# A nanobody against an AraC/XylS-type helix-turn-helix protein

The target, an HTH araC/xylS-type domain-containing protein from Actinomycetes: MDYLRRIGTSGRSGLDVPADIHRTFREQTGMSFARWCYAARMRIARDMLTGGAKPSAVSRRVGYAHLPTFSAAFTRFHGLSPRDYQERETGKA

The starting nanobody: DVQLQASGGGSVQAGGSLRLSCVASQNISSIDGVGWYRQVPGSQRERVALIMDGSPRYAGSVEGRFTISRDNAKNSIYLQMNNLKPEDSAVYYCRAADDDLYWGQGTQVTVSS

The site covers the target's Asp47 to Arg61, two helical stretches joined by a loop, and a later stretch from Gln86 to Ala93. Residues are numbered sequentially along each chain, not by an antibody scheme. All structures and outcomes here are computed, and none has been measured. Each candidate carries a substitution in the nanobody and is compared with the parent, the best design up to that point.

## CDR2 and CDR3 at the helices

The binder's Met52, in CDR2, lies against the target's Gly52, Gln86 and Thr90. Is phenylalanine in its place likely to harm binding? Yes, and severely. The model finds no convincing way to dock this candidate. A flexible methionine probably fits where a rigid ring cannot.

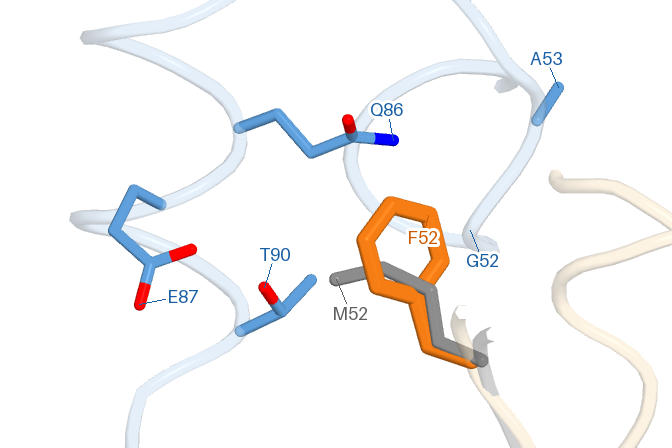
Phenylalanine (orange) in place of Met52 (gray), overlaid on the parent's pose near the target's Gly52, Gln86 and Thr90 (blue). The close-ups each come from a single predicted structure, whose polar contacts are dashed; the text counts only contacts that most of the models share.

Asp98, in CDR3, only grazes the target's Met48. Is the target predicted to be held less tightly with histidine there? No, far more tightly, and this becomes the parent. His98 merely brushes the target's Met48, Ala53 and Ala57, but the binder's Asp100 gains a salt bridge to the target's Arg61, while Asp32 loses its bridge to the target's Lys54. Removing an acid from a run of aspartates may help the loop settle.

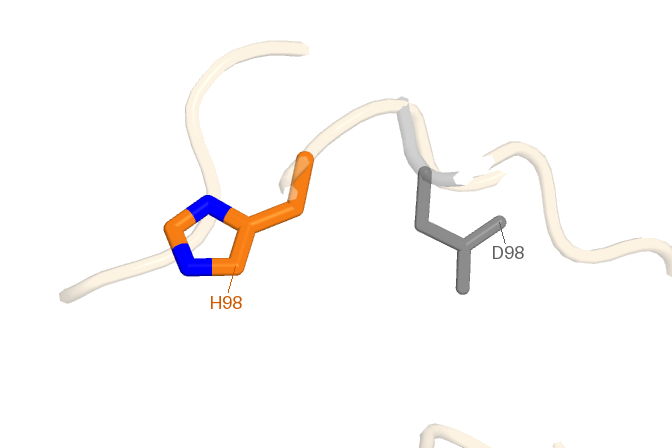
Histidine in place of Asp98, with the old binder overlaid on the new pose and no target residue close enough to draw.

Leu101, in CDR3, rests against the target's Asp47 and Met48. Weaker or stronger in the model: the binder with glycine in its place? Much weaker, with no reliable pose. Glycine removes a hydrophobic side chain and probably loosens the loop too.

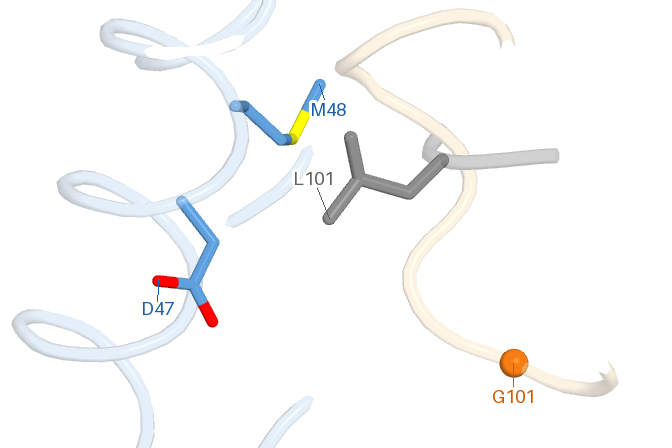
Glycine in place of Leu101, overlaid on the parent's pose beside the target's Asp47 and Met48.

The binder's Asp100 now pairs with the target's Arg61. Is glutamine in its place likely to be harmful? Yes, very. Gln100 only skims the target's Met48 and Arg61, suggesting that a neutral amide cannot stand in for the charge.

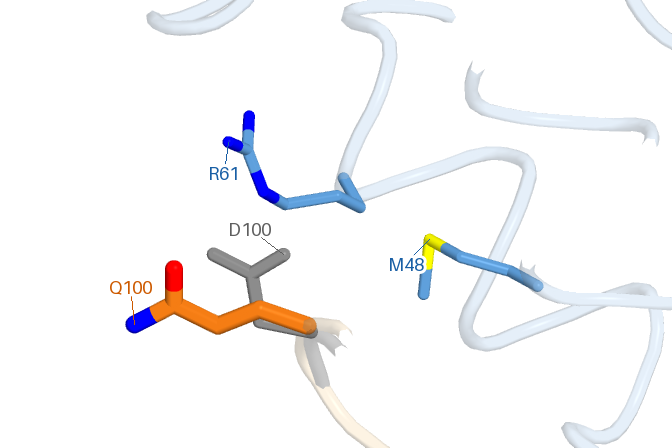
Glutamine in place of Asp100, with the target's Met48 and Arg61.

## CDR1 and CDR2 around the target's glycine loop

Leu50, in CDR2, sits against the target's Gly51 and Thr90. Should we expect a looser hold with histidine there? Yes, far looser. His50 hydrogen-bonds to the backbone of Thr90 and reaches the target's Ala93, but it leaves Gly51, and the binder's Arg57 loses its contacts with the target's Glu87 and Thr90. The polar ring seems to fit poorly.

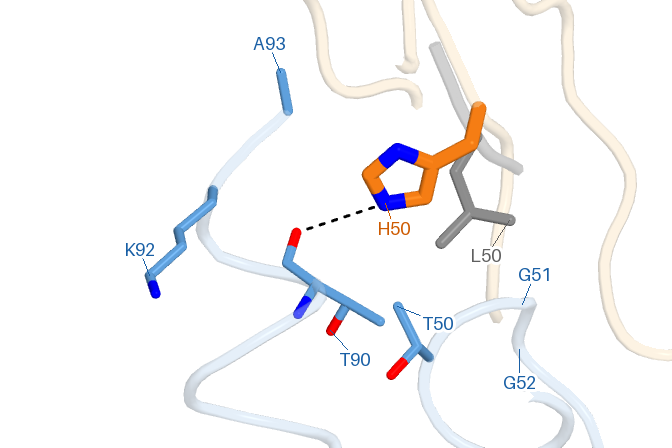
Histidine in place of Leu50, with the target's Gly51, Thr90 and Ala93.

Val34, in CDR1, makes only glancing contact with the target's Gly51. Is the binder predicted to be weaker or stronger with methionine in its place? Stronger, and Met34 joins His98 in the parent. The contact with Gly51 stays just as faint, so the interface does not explain the gain.

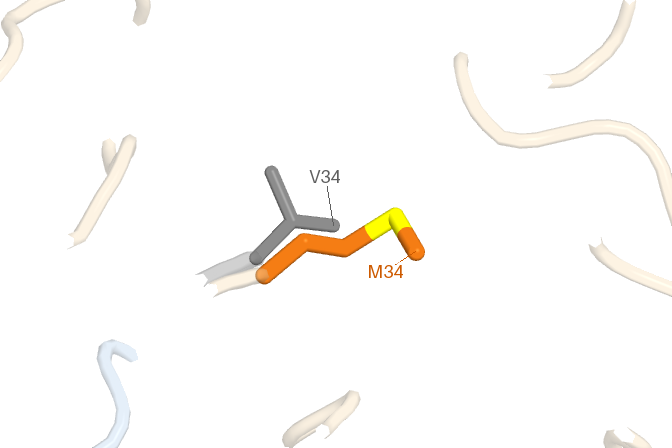
Methionine in place of Val34, with no target residue close enough to draw.

Next door, the binder's Gly33 lightly touches the target's Gly51 and Gly52. Is asparagine in its place likely to hurt binding? Yes, badly. The nanobody adopts a different pose, with Asn33 hydrogen-bonded to the backbone of the target's His78. The original arrangement may leave no room for this side chain.

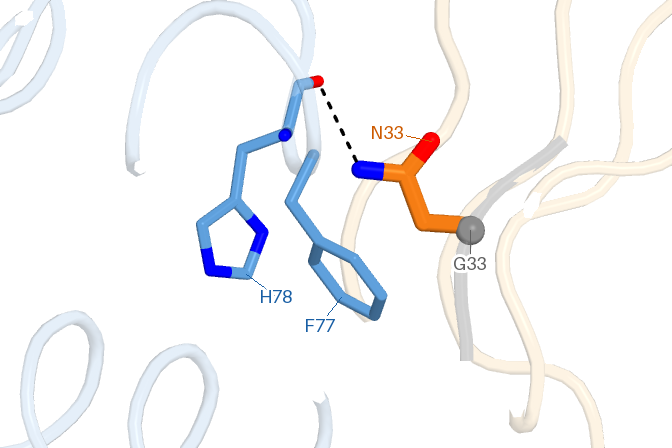
Asparagine in place of Gly33, with the old binder overlaid on the new pose near the target's Phe77 and His78.

Does the model hold the target less tightly with tyrosine in place of Leu50, the neighbor of the target's Gly51 and Thr90? Yes, much less tightly. Tyr50 bonds to the backbone of Thr90, and the binder's Arg95 to that of the target's Asp47, but Gly51 is again left behind. Both rings suggest that aliphatic fit matters more here than added hydrogen bonds.

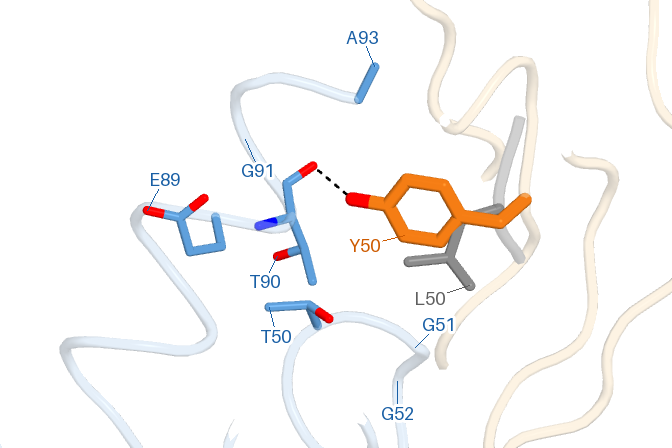
Tyrosine in place of Leu50, with the target's Gly51, Glu89 and Thr90.

Asp32, in CDR1, meets the target's Ala53 and Lys54 and hydrogen-bonds to the lysine's backbone. Weaker or stronger, by prediction, with tyrosine there? Weaker. Tyr32 keeps only a contact with Lys54, although the binder's Gly33 and Ala97 gain contacts with the target's Gly52. The large ring may sit awkwardly against this loop.

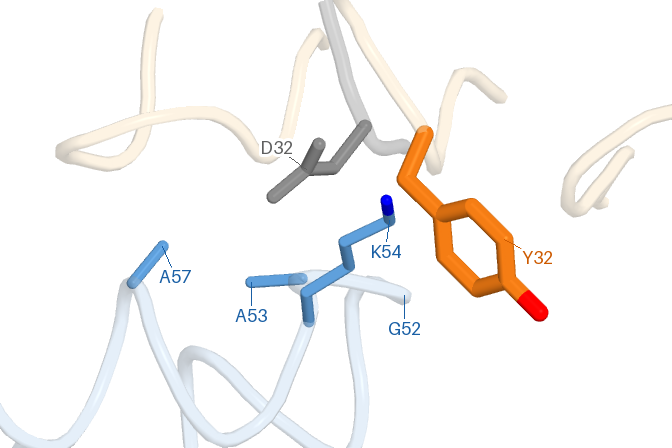
Tyrosine in place of Asp32, with the target's Gly52, Ala53 and Lys54.

## CDR3 facing the target's Arg61

Is tryptophan in place of Asp100, the salt-bridge partner of the target's Arg61, likely to be harmful? Yes, plainly. Trp100 lies against Arg61 and reaches the target's Ile44, but that extra surface apparently repays only part of the lost charge pairing.

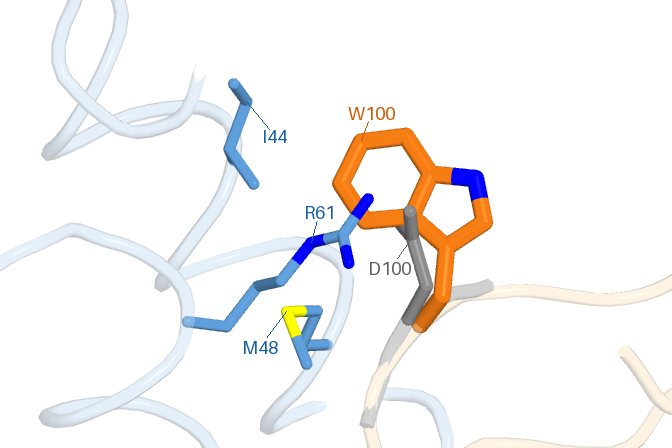
Tryptophan in place of Asp100, with the target's Ile44, Met48 and Arg61.

Is a looser hold expected when tyrosine replaces the same salt-bridging Asp100? Yes, far looser. Tyr100 still touches the target's Arg61, but it has no charge to offer and lacks tryptophan's contact with Ile44.

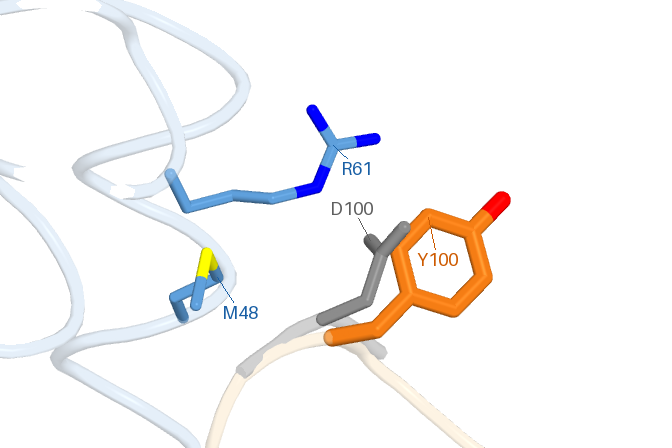
Tyrosine in place of Asp100, with the target's Met48 and Arg61.

Weaker or stronger in the model: leucine in place of Asp100, again opposite the target's Arg61? Much weaker. Leu100 leans on the arginine without a salt bridge. Amide, aromatic and aliphatic replacements all fall short, which points to the negative charge as what counts.

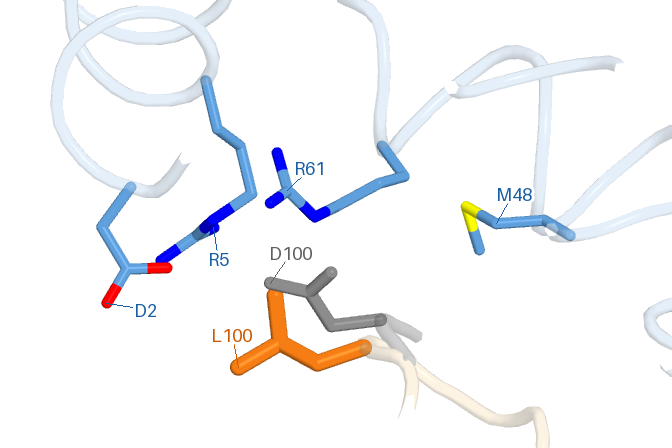
Leucine in place of Asp100, with the target's Met48 and Arg61.

## The CDR2 rim and CDR1

Tyr58, in CDR2, just brushes the target's Ala93. Is aspartate in its place likely to harm binding? No, it is likely to help, and the parent now carries Asp58 with His98 and Met34. Asp58 only grazes the target's Thr90, while the binder's Arg95 gains a salt bridge and a backbone hydrogen bond with the target's Asp47. Any benefit seems indirect, and these contacts need not be its cause.

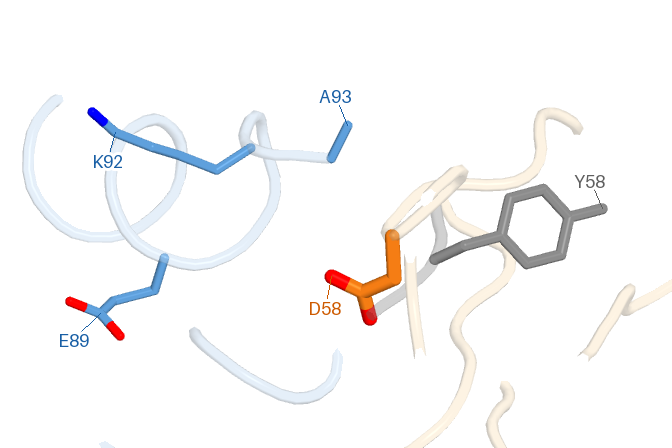
Aspartate in place of Tyr58, with the target's Glu89, Lys92 and Ala93.

The binder's Ala59 also has a faint contact with the target's Ala93. Is the target predicted to be held less tightly with serine there? No, about equally, so the parent stays. Ser59 makes no lasting contact, as expected at the edge of an interface.

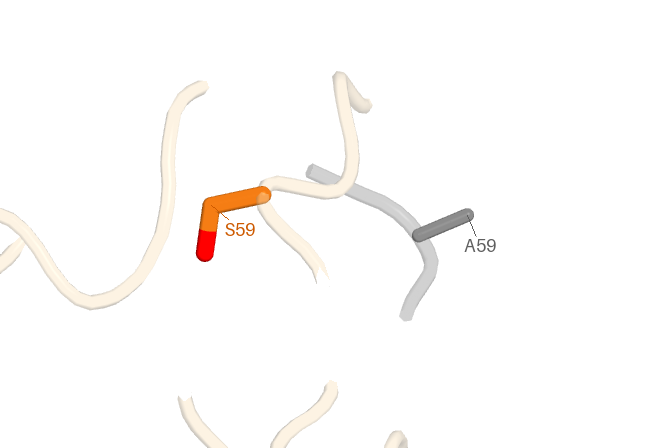
Serine in place of Ala59, with the old binder overlaid on the new pose and no target residue close enough to draw.

Weaker or stronger, as computed: proline in place of Asp32, which touches the target's Ala53 and bonds to the backbone of Lys54? Neither, and Asp32 is kept. Pro32 retains only a contact with Lys54. Since it gives up the same hydrogen bond as tyrosine, bulk is the likelier reason for tyrosine's cost.

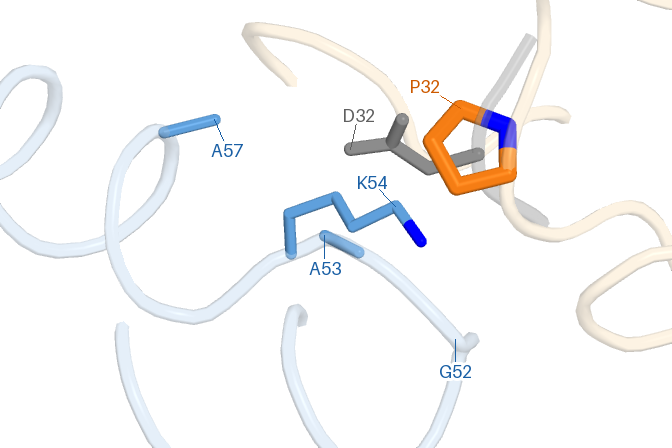
Proline in place of Asp32, with the target's Gly52, Ala53 and Lys54.

In the present parent, is asparagine likely to be harmful in place of Gly33, which still skims the target's Gly51 and Gly52? Yes, severely once more. This time no dependable pose emerges, consistent with a tight approach that suits glycine.

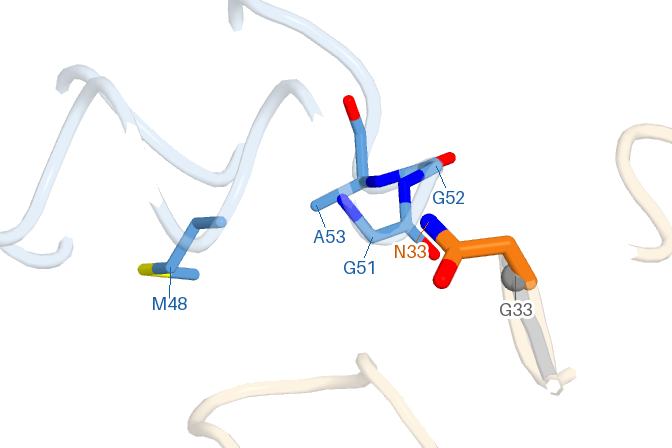
Asparagine in place of Gly33, overlaid on the parent's pose near the target's Gly51, Gly52 and Ala53.

Should we expect a looser hold with glutamate in place of Ala59, on the fringe by the target's Ala93? No, much the same, and the parent is unchanged. Glu59, like serine, finds no stable partner and probably faces solvent.

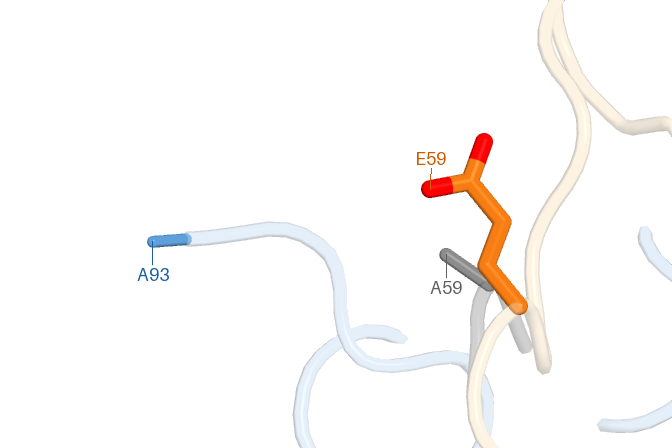
Glutamate in place of Ala59, with the target's Ala93.

## CDR3 facing the target's Asp47

The binder's Arg95 forms a salt bridge with the target's Asp47 and bonds to its backbone. Weaker or stronger in the model with serine there? Neither, so arginine remains. Ser95 has no persistent contact, the binder's Leu101 leaves the target's Met48, and its Arg57 approaches the target's like-charged Lys92. The bridge apparently adds little.

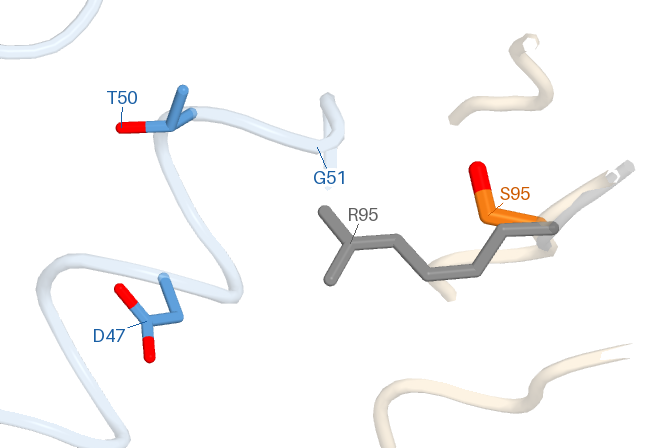
Serine in place of Arg95, with the target's Asp47, Thr50 and Gly51.

Is histidine in place of Arg95, that same partner of the target's Asp47, likely to be harmful? No, likely neutral, and it is not carried forward. His95 grazes the target's Gly51, and the binder's Ala97 gains contact with the target's Met48. The bridge again looks dispensable, so it probably does not explain the gain from Asp58.

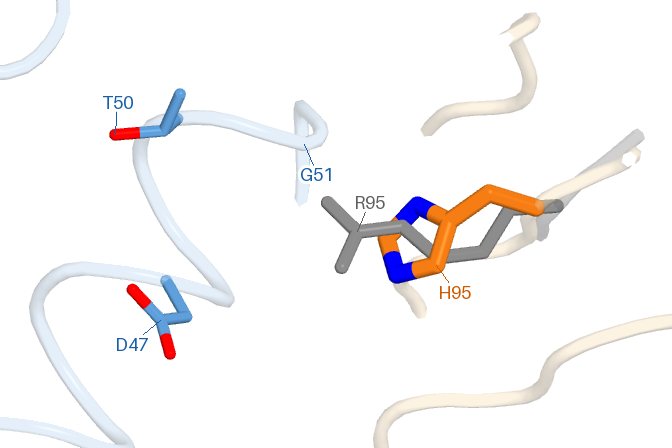
Histidine in place of Arg95, with the target's Asp47, Thr50 and Gly51.

## What the target wants

The best design has methionine in place of Val34, aspartate in place of Tyr58 and histidine in place of Asp98. It is predicted to bind far better than the starting nanobody, with a confidently modelled interface.

Its sequence: DVQLQASGGGSVQAGGSLRLSCVASQNISSIDGMGWYRQVPGSQRERVALIMDGSPRDAGSVEGRFTISRDNAKNSIYLQMNNLKPEDSAVYYCRAAHDDLYWGQGTQVTVSS

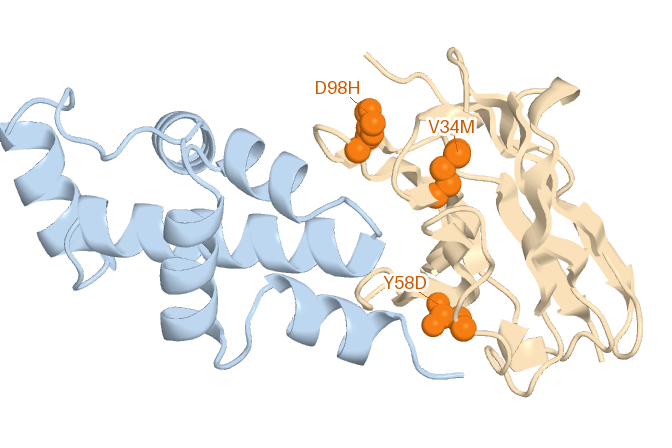
The final complex, with the target pale blue, the binder pale orange and the substituted side chains as orange spheres.

The predictions favor a negative charge at the binder's position 100, facing the target's Arg61. They favor non-aromatic hydrophobic side chains beside the helices: Leu50 and Met52 at the target's Thr90 and glycine loop, and Leu101 at its Asp47 and Met48. Position 33 does best as glycine, and position 32 accepts a compact aspartate or proline. The binder's Arg47, bonded to the backbone of the target's Thr50 and Glu89, also lines the interface, as do its Arg57 and Ala97, but none of these is tested by substitution.

Met34, Asp58 and His98 are favored although they scarcely touch the target, so the margins deserve attention. Positions 59 and 95 tolerate the changes tried. The predictions argue against aromatic rings at 32, 50 and 52, asparagine at 33, glycine at 101, and an uncharged residue at 100.